# Exercises in designing a minibinder for a viral protein

The target is a nucleotide modification associated domain-containing protein from a viral metagenome.

Target sequence: MNRVQINRVEQMKKIQNEALELFTRKNIDYGDAFAKYGVIGVLMRIEDKLQRSMSITKNGVNLIKDEGIRDTLIDLHNYSAMALMLLDEEL

Starting binder: QPPDVWDESGDADYVAMEDYLRRQGYGDVVDEAERIIREALRNPDNAWEIVRDAFRRLREIVREVERNQ

Predicted structure:
Amino acid sequence: MNRVQINRVEQMKKIQNEALELFTRKNIDYGDAFAKYGVIGVLMRIEDKLQRSMSITKNGVNLIKDEGIRDTLIDLHNYSAMALMLLDEEL
Amino acid sequence: QPPDVWDESGDADYVAMEDYLRRQGYGDVVDEAERIIREALRNPDNAWEIVRDAFRRLREIVREVERNQ
Repeated sequence: MNRVQINRVEQMKKIQNEALELFTRKNIDYGDAFAKYGVIGVLMRIEDKLQRSMSITKNGVNLIKDEGIRDTLIDLHNYSAMALMLLDEEL
Repeated sequence: QPPDVWDESGDADYVAMEDYLRRQGYGDVVDEAERIIREALRNPDNAWEIVRDAFRRLREIVREVERNQ
């Protein structure tokens, strides 16, 4: 029995390219503002984005039709990477 | 052009909130929030809740200021 081949690496690359384009635009506008309060500040943004996603689901809003859910998930992807950037820098 | 306080998802960027509130004349509120956050980061025992509460307070003030315009 053959498993359908899904190239998850290529899927990840496409998402990462989209996220990089968004990060690049925001970095031009905000610079290093994300680093102002260190890793905790970035984690707080992650918490805010997660709470919004949970609130949407809890209230029965159609996730497929919510134009903001994709943006929220891309932000979560980028905020995780940004927290790693700060951890790697050690200040 | 300054970034919007609310992103496309309806969430606020903390630095954009601070910049907005300073422009609206609430610089003292922002200064106090920054002091509270930085002190909490030096004392880790319950920094998470203190920082979250400070940002929540700023967010509430932004919404109040917008509502009154």

The site is helical. It offers aromatic and nonpolar side chains (Y30, A33, Y37, I40, L43, M44) alongside charged ones (K36, R45, E47, D48, K49, R52). The binder meets it with an N-terminal loop and three helices.

All structures and outcomes here are computed predictions, not laboratory measurements. Each design changes the binder and is compared with the parent sequence, the best one so far.

## Design 1

Problem: Say we introduce S9→G, V15→L and E34→Q. Gain, loss or no real change in predicted binding?

Solution: Loss. In the parent, loop residue S9 hydrogen-bonds to target R52 and T72, V15 in helix 1 rests on target A33, and E34 in helix 2 pairs with target K36. The variant cannot be placed reliably, so its contacts are unknown and no single change can be blamed.

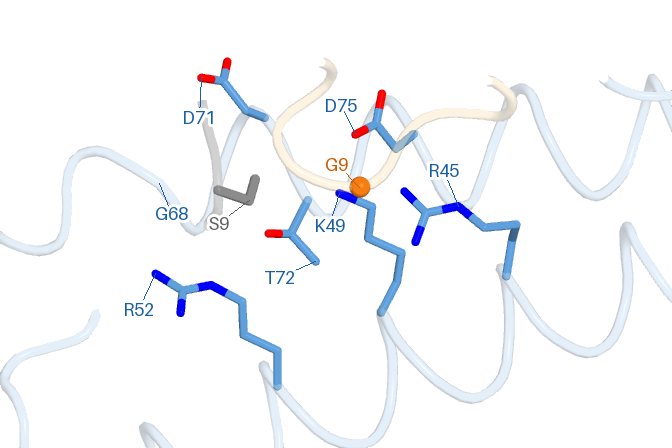
S9→G laid onto the parent's pose near target R52 and T72, with the old side chain gray, the new orange and target residues blue. Throughout, dashed lines are the polar contacts of just the one model drawn; the text counts only contacts that most of the models share.

## Design 2

Problem: Is E34→D tolerated without loss of predicted affinity?

Solution: Yes, with affinity about unchanged. The shorter acid gives up the salt bridge to target K36 and hydrogen-bonds to target Y37, apparently an even trade.

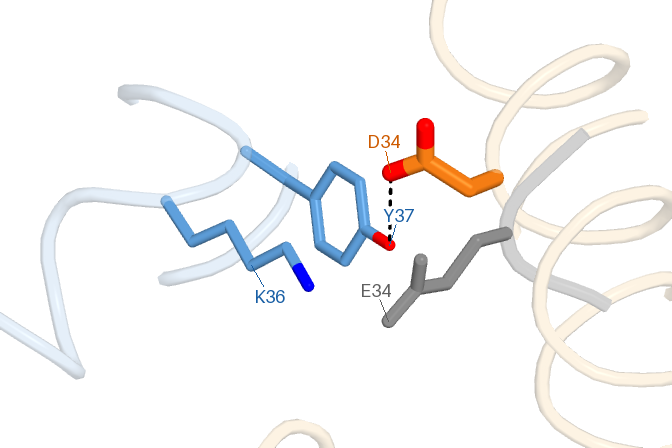
E34→D beside target K36 and Y37.

## Design 3

Problem: After S9→D, how well is the binder expected to bind?

Solution: Probably about as well as before. D9 keeps the backbone hydrogen bond and packing with target R52, and exchanges the bond to target T72 for a salt bridge with target K49. Small losses at binder D11 and Y14 may offset the new charge pair.

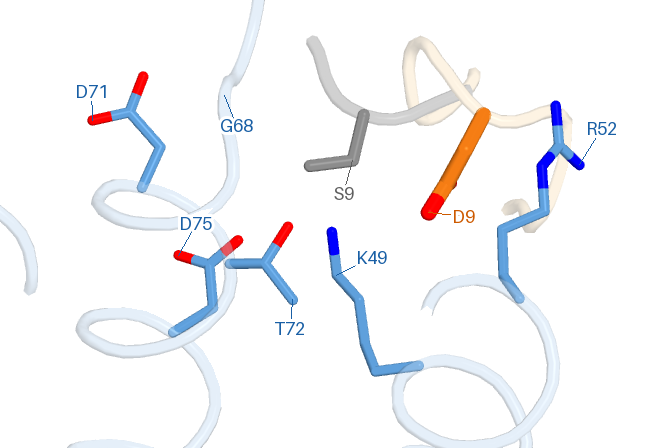
S9→D near target K49, R52 and T72.

## Design 4

Problem: Say we make R52→K in binder helix 3. Does predicted binding rise, fall or hold?

Solution: It holds. Lysine also has a long stem and a positive tip, so it still lies against target M44 and pairs with target E47.

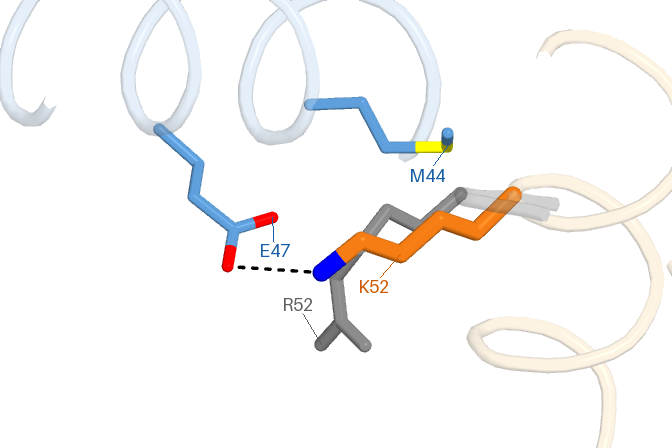
Binder R52→K with target M44 and E47.

## Design 5

Problem: Is P3→E tolerated, according to the prediction?

Solution: Yes, affinity is about the same. The loop proline leans on target Y30, whereas glutamate finds no lasting partner. This parent seems to depend little on that contact.

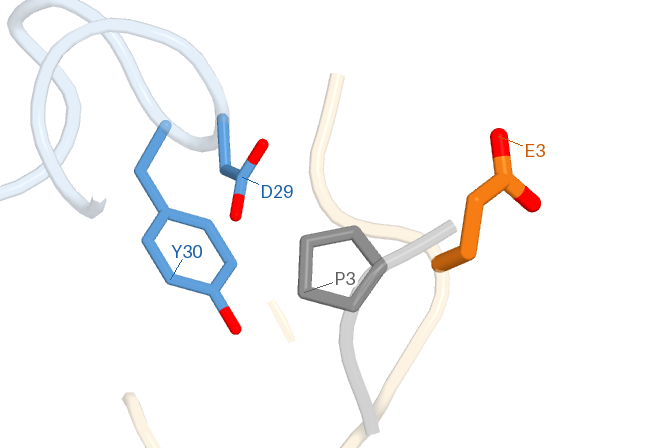
P3→E near target D29 and Y30.

## Design 6

Problem: After R38→F, how does predicted binding compare?

Solution: It is better. R38 in helix 2 packs against target Y37 but puts positive charge near target K36. Phenylalanine packs against both, probably relieving repulsion while covering the lysine's nonpolar stem. This design becomes the parent sequence.

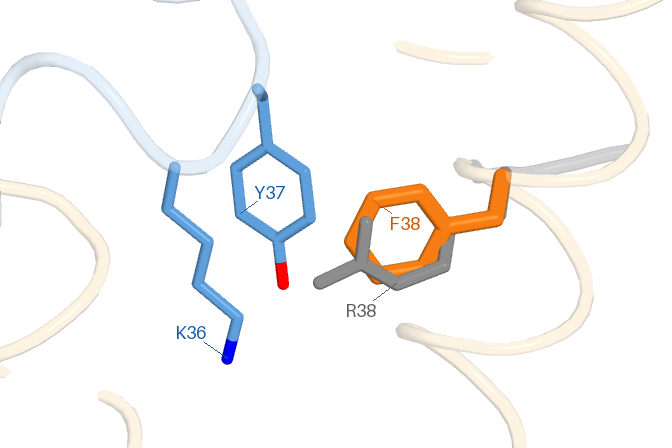
R38→F beside target K36 and Y37.

## Design 7

Problem: Say we introduce L41→Y in helix 2. Gain, loss or no real change in predicted binding?

Solution: Loss. Tyrosine keeps leucine's contacts with target Y37 and I40 and adds a hydrogen bond to the Y37 backbone. However, binder F38 no longer packs on target K36, suggesting that the larger ring disturbs the neighboring fit.

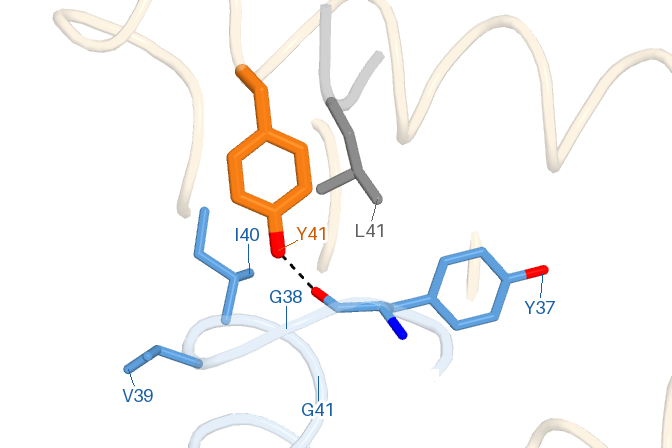
L41→Y near target Y37 and I40.

## Design 8

Problem: Can Y14→P be made without losing predicted affinity?

Solution: Yes, it makes little difference. Y14, at the start of helix 1, packs against target M44 and R45 and hydrogen-bonds to target D48 and the M44 backbone. Proline keeps only the R45 contact. It often suits a helix's first turn, which may compensate.

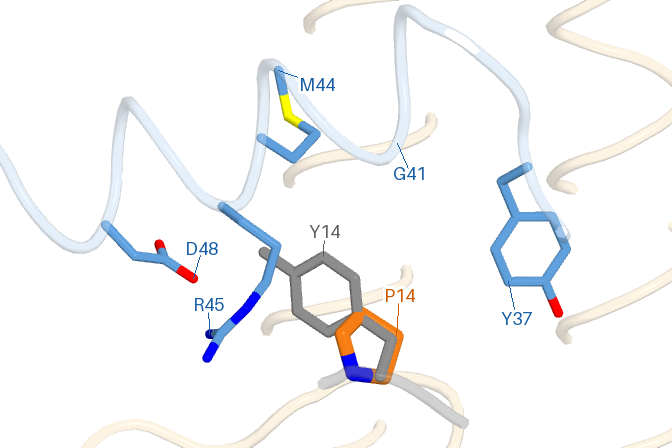
Y14→P near target M44, R45 and D48.

## Design 9

Problem: After D13→N, how well is the binder expected to bind?

Solution: About as well as before. The loop aspartate only grazes target R45, so losing its charge probably costs little. Asparagine settles against target Y30 without evident benefit.

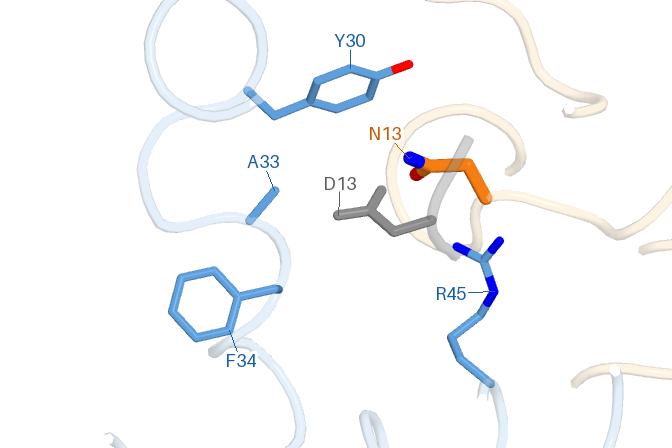
D13→N near target Y30 and R45.

## Design 10

Problem: Say we combine D13→N, Y14→P and A47→K. What happens to predicted binding?

Solution: It falls. N13 only brushes target Y30 and R45, P14 rests on R45, and position 47 in helix 3 skims target I40 as before. The first two changes are neutral separately, so either the lysine or the combination is costly. The contacts do not say which.

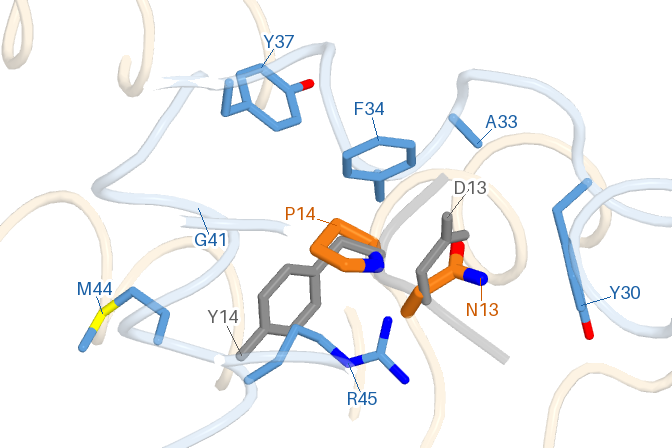
Y14→P and D13→N near target Y30, M44 and R45.

## Design 11

Problem: Are D4→P, Y14→P and A16→G tolerated together, as modelled?

Solution: Yes, and predicted affinity improves greatly. D4 has no lasting contact, but P4 packs against target Y30, and binder P3 now also reaches target A33. P14 only grazes target Y37 and R45, while G16 loses alanine's faint touch on Y30.

Proline may stiffen the loop in a shape that suits the Y30 ring. Still, Y14→P is neutral alone and the other changes are not isolated, so the credit belongs to the set. All three enter the parent sequence.

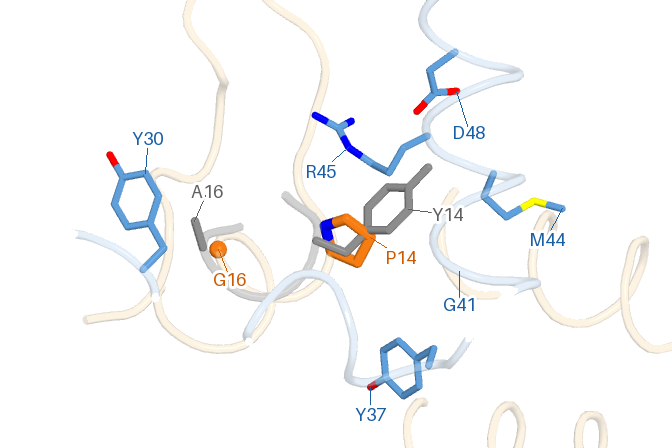
Y14→P and A16→G near target Y30, Y37 and R45.

## Design 12

Problem: After P14→L, F38→Q and L41→V, how well is the binder expected to bind?

Solution: Probably far less well. L14 gains packing on target Y37, but Q38 loses target K36, and the shorter V41 leaves target I40 and scarcely reaches Y37. Weaker nonpolar cover from helix 2 is a plausible cause, though the changes are not separated.

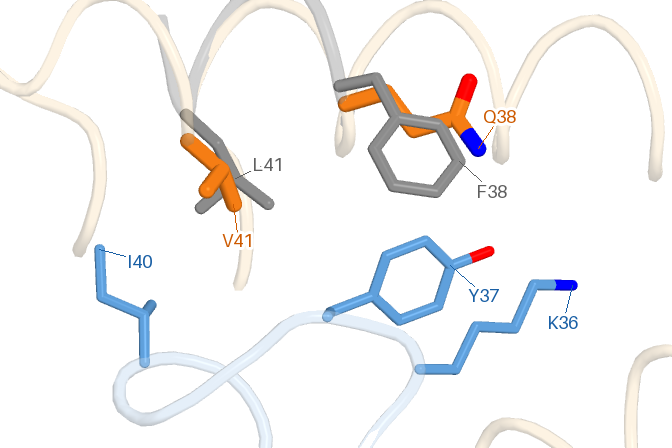
F38→Q and L41→V near target K36, Y37 and I40.

## Design 13

Problem: Say we introduce P2→A, P3→E and P4→D. Gain, loss or no real change in predicted binding?

Solution: A large loss. The prolines collectively cover target Y30 and A33, and only a faint contact between D4 and Y30 survives. P3→E is harmless in an earlier parent, so the cost may come from losing P4 or the whole rigid stretch.

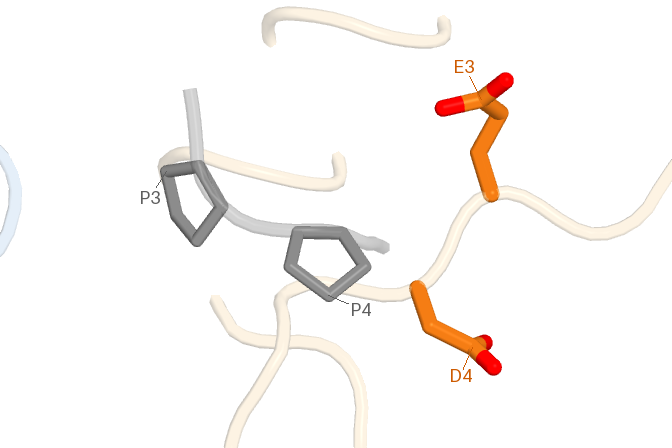
P3→E and P4→D, with the old binder laid onto the new pose and no target residue close enough to draw.

## Design 14

Problem: Does predicted affinity survive P3→Y, P4→A and P14→N?

Solution: No, it drops sharply. None of the new residues holds a contact, and the binder shifts. The backbone hydrogen bonds from binder S9 to target R52 and from binder A12 to target R45 disappear, suggesting that the prolines help position the whole loop.

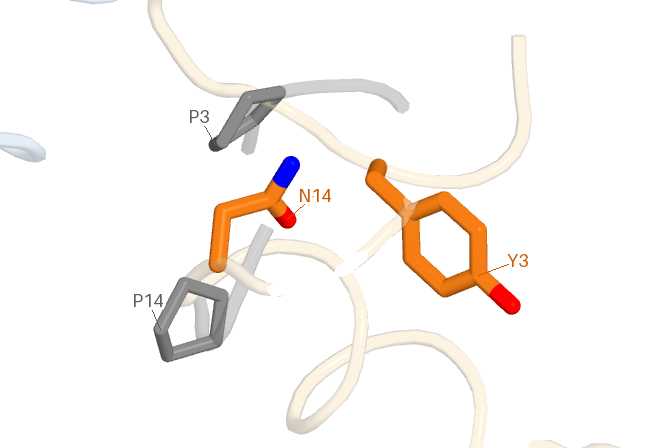
P3→Y and P14→N, with the old binder laid onto the new pose and no target residue within drawing range.

## Design 15

Problem: After V15→I, how does predicted binding compare?

Solution: It is much worse. Isoleucine keeps valine's contacts with target A33 and K36 and adds target Y37. Yet binder P3 leaves target Y30 and A33, and binder S9 loses its hydrogen bond to target R52. The extra bulk may push the loop out of place.

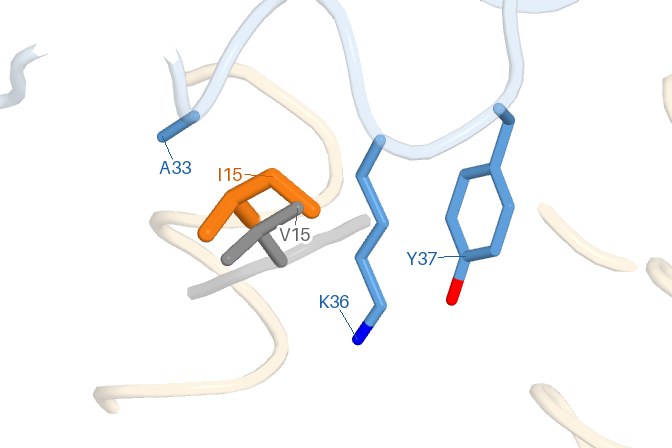
V15→I beside target A33, K36 and Y37.

## Design 16

Problem: Say we make binder R52→K in the current parent. Does predicted binding rise, fall or hold?

Solution: It holds. Lysine again preserves the packing on target M44 and the salt bridge to target E47, so either basic residue appears to serve.

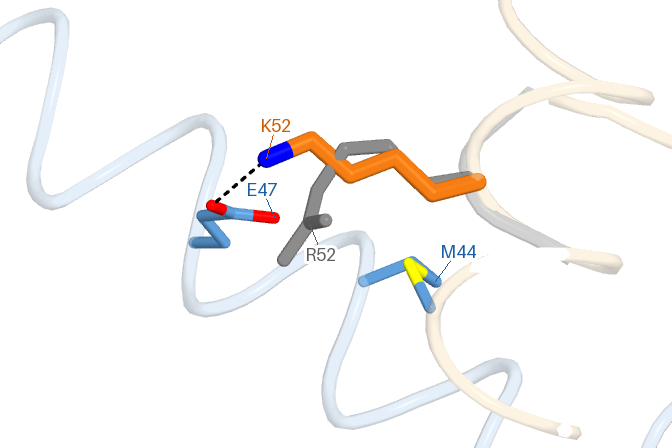
Binder R52→K next to target M44 and E47.

## Design 17

Problem: Are I37→W, L41→R and W48→M tolerated, according to the prediction?

Solution: No, affinity is lost. W37 stays on target Y37 and bonds to its backbone, and M48 in helix 3 still covers target L43 and M44. R41 abandons target Y37 and I40, and binder F38 also loses Y37. A charge may suit this nonpolar patch poorly, but it is not tested alone.

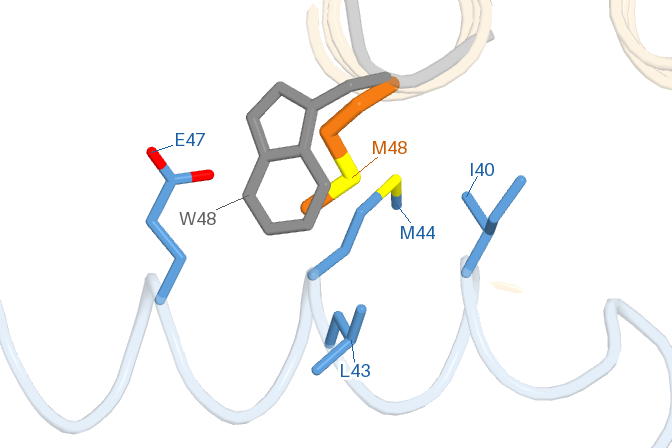
W48→M near target L43 and M44.

## Design 18

Problem: After F38→L, how well is the binder expected to bind?

Solution: Probably far less well. Leucine still touches target Y37 but misses target K36. Nonpolar character alone seems insufficient, and the ring's reach across both residues likely matters.

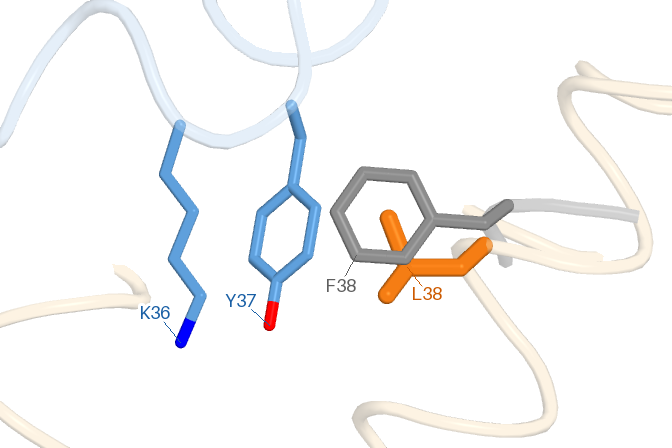
F38→L beside target K36 and Y37.

## Design 19

Problem: Say we introduce A12→E in the loop. Gain, loss or no real change in predicted binding?

Solution: A large loss. Alanine's backbone hydrogen-bonds to target R45, whereas glutamate hardly touches it despite the opposite charge. Binder P3 also leaves target Y30 and A33. The loop appears to rearrange, and new contacts from binder W6 and D7 do not compensate.

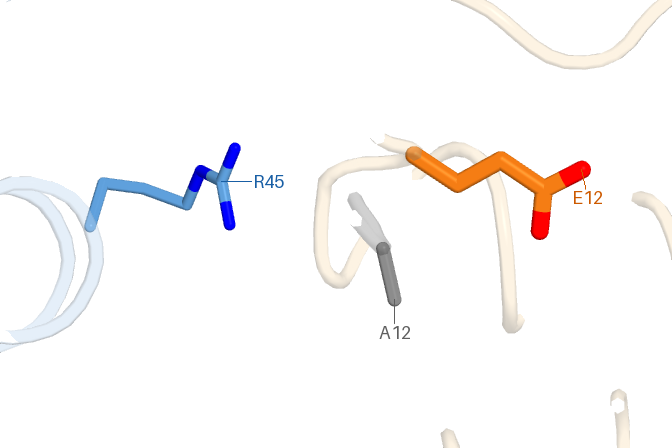
A12→E beside target R45.

## What the predictions favor

Design 11 is the best overall. It carries D4→P, Y14→P, A16→G and R38→F, has a confidently modelled interface, and is predicted to bind far better than the start.

Final binder: QPPPVWDESGDADPVGMEDYLRRQGYGDVVDEAERIIFEALRNPDNAWEIVRDAFRRLREIVREVERNQ

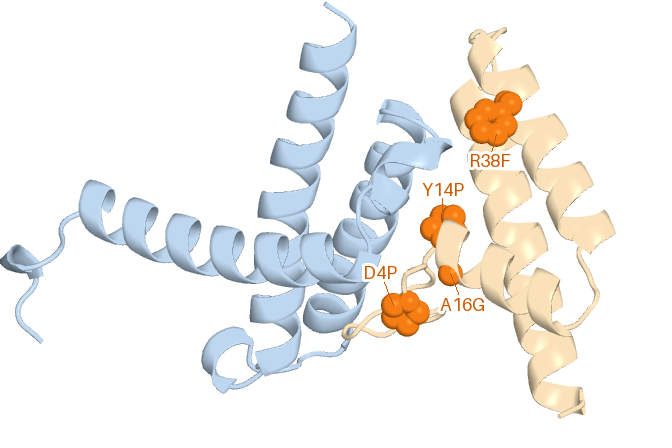
The final complex, with the target pale blue, the binder pale orange and side chains that differ from the start as orange spheres.

The predictions favor a nonpolar face over target Y37, I40, L43 and M44, supplied by binder I37, F38, L41, W48, V51 and F55. Position 38 does best with phenylalanine spanning target K36 and Y37, and position 41 with leucine.

In the loop, they favor prolines at binder positions 3 and 4 against target Y30, and alanine at 12 with its backbone bonded to target R45. Nearby, valine suits position 15, and position 14 does not need tyrosine.

Charge pairs surround this core: binder D7 and D11 meet target K49, D7 also meets target R45, and binder E18 and E34 meet target K36. Arginine or lysine at binder position 52 serves target E47.

The predictions discourage positive or smaller residues at binder position 38, extra bulk at 15 or 41, glutamate at 12, and stripping out the N-terminal prolines. An added contact is a poor bargain when it dislodges those around it.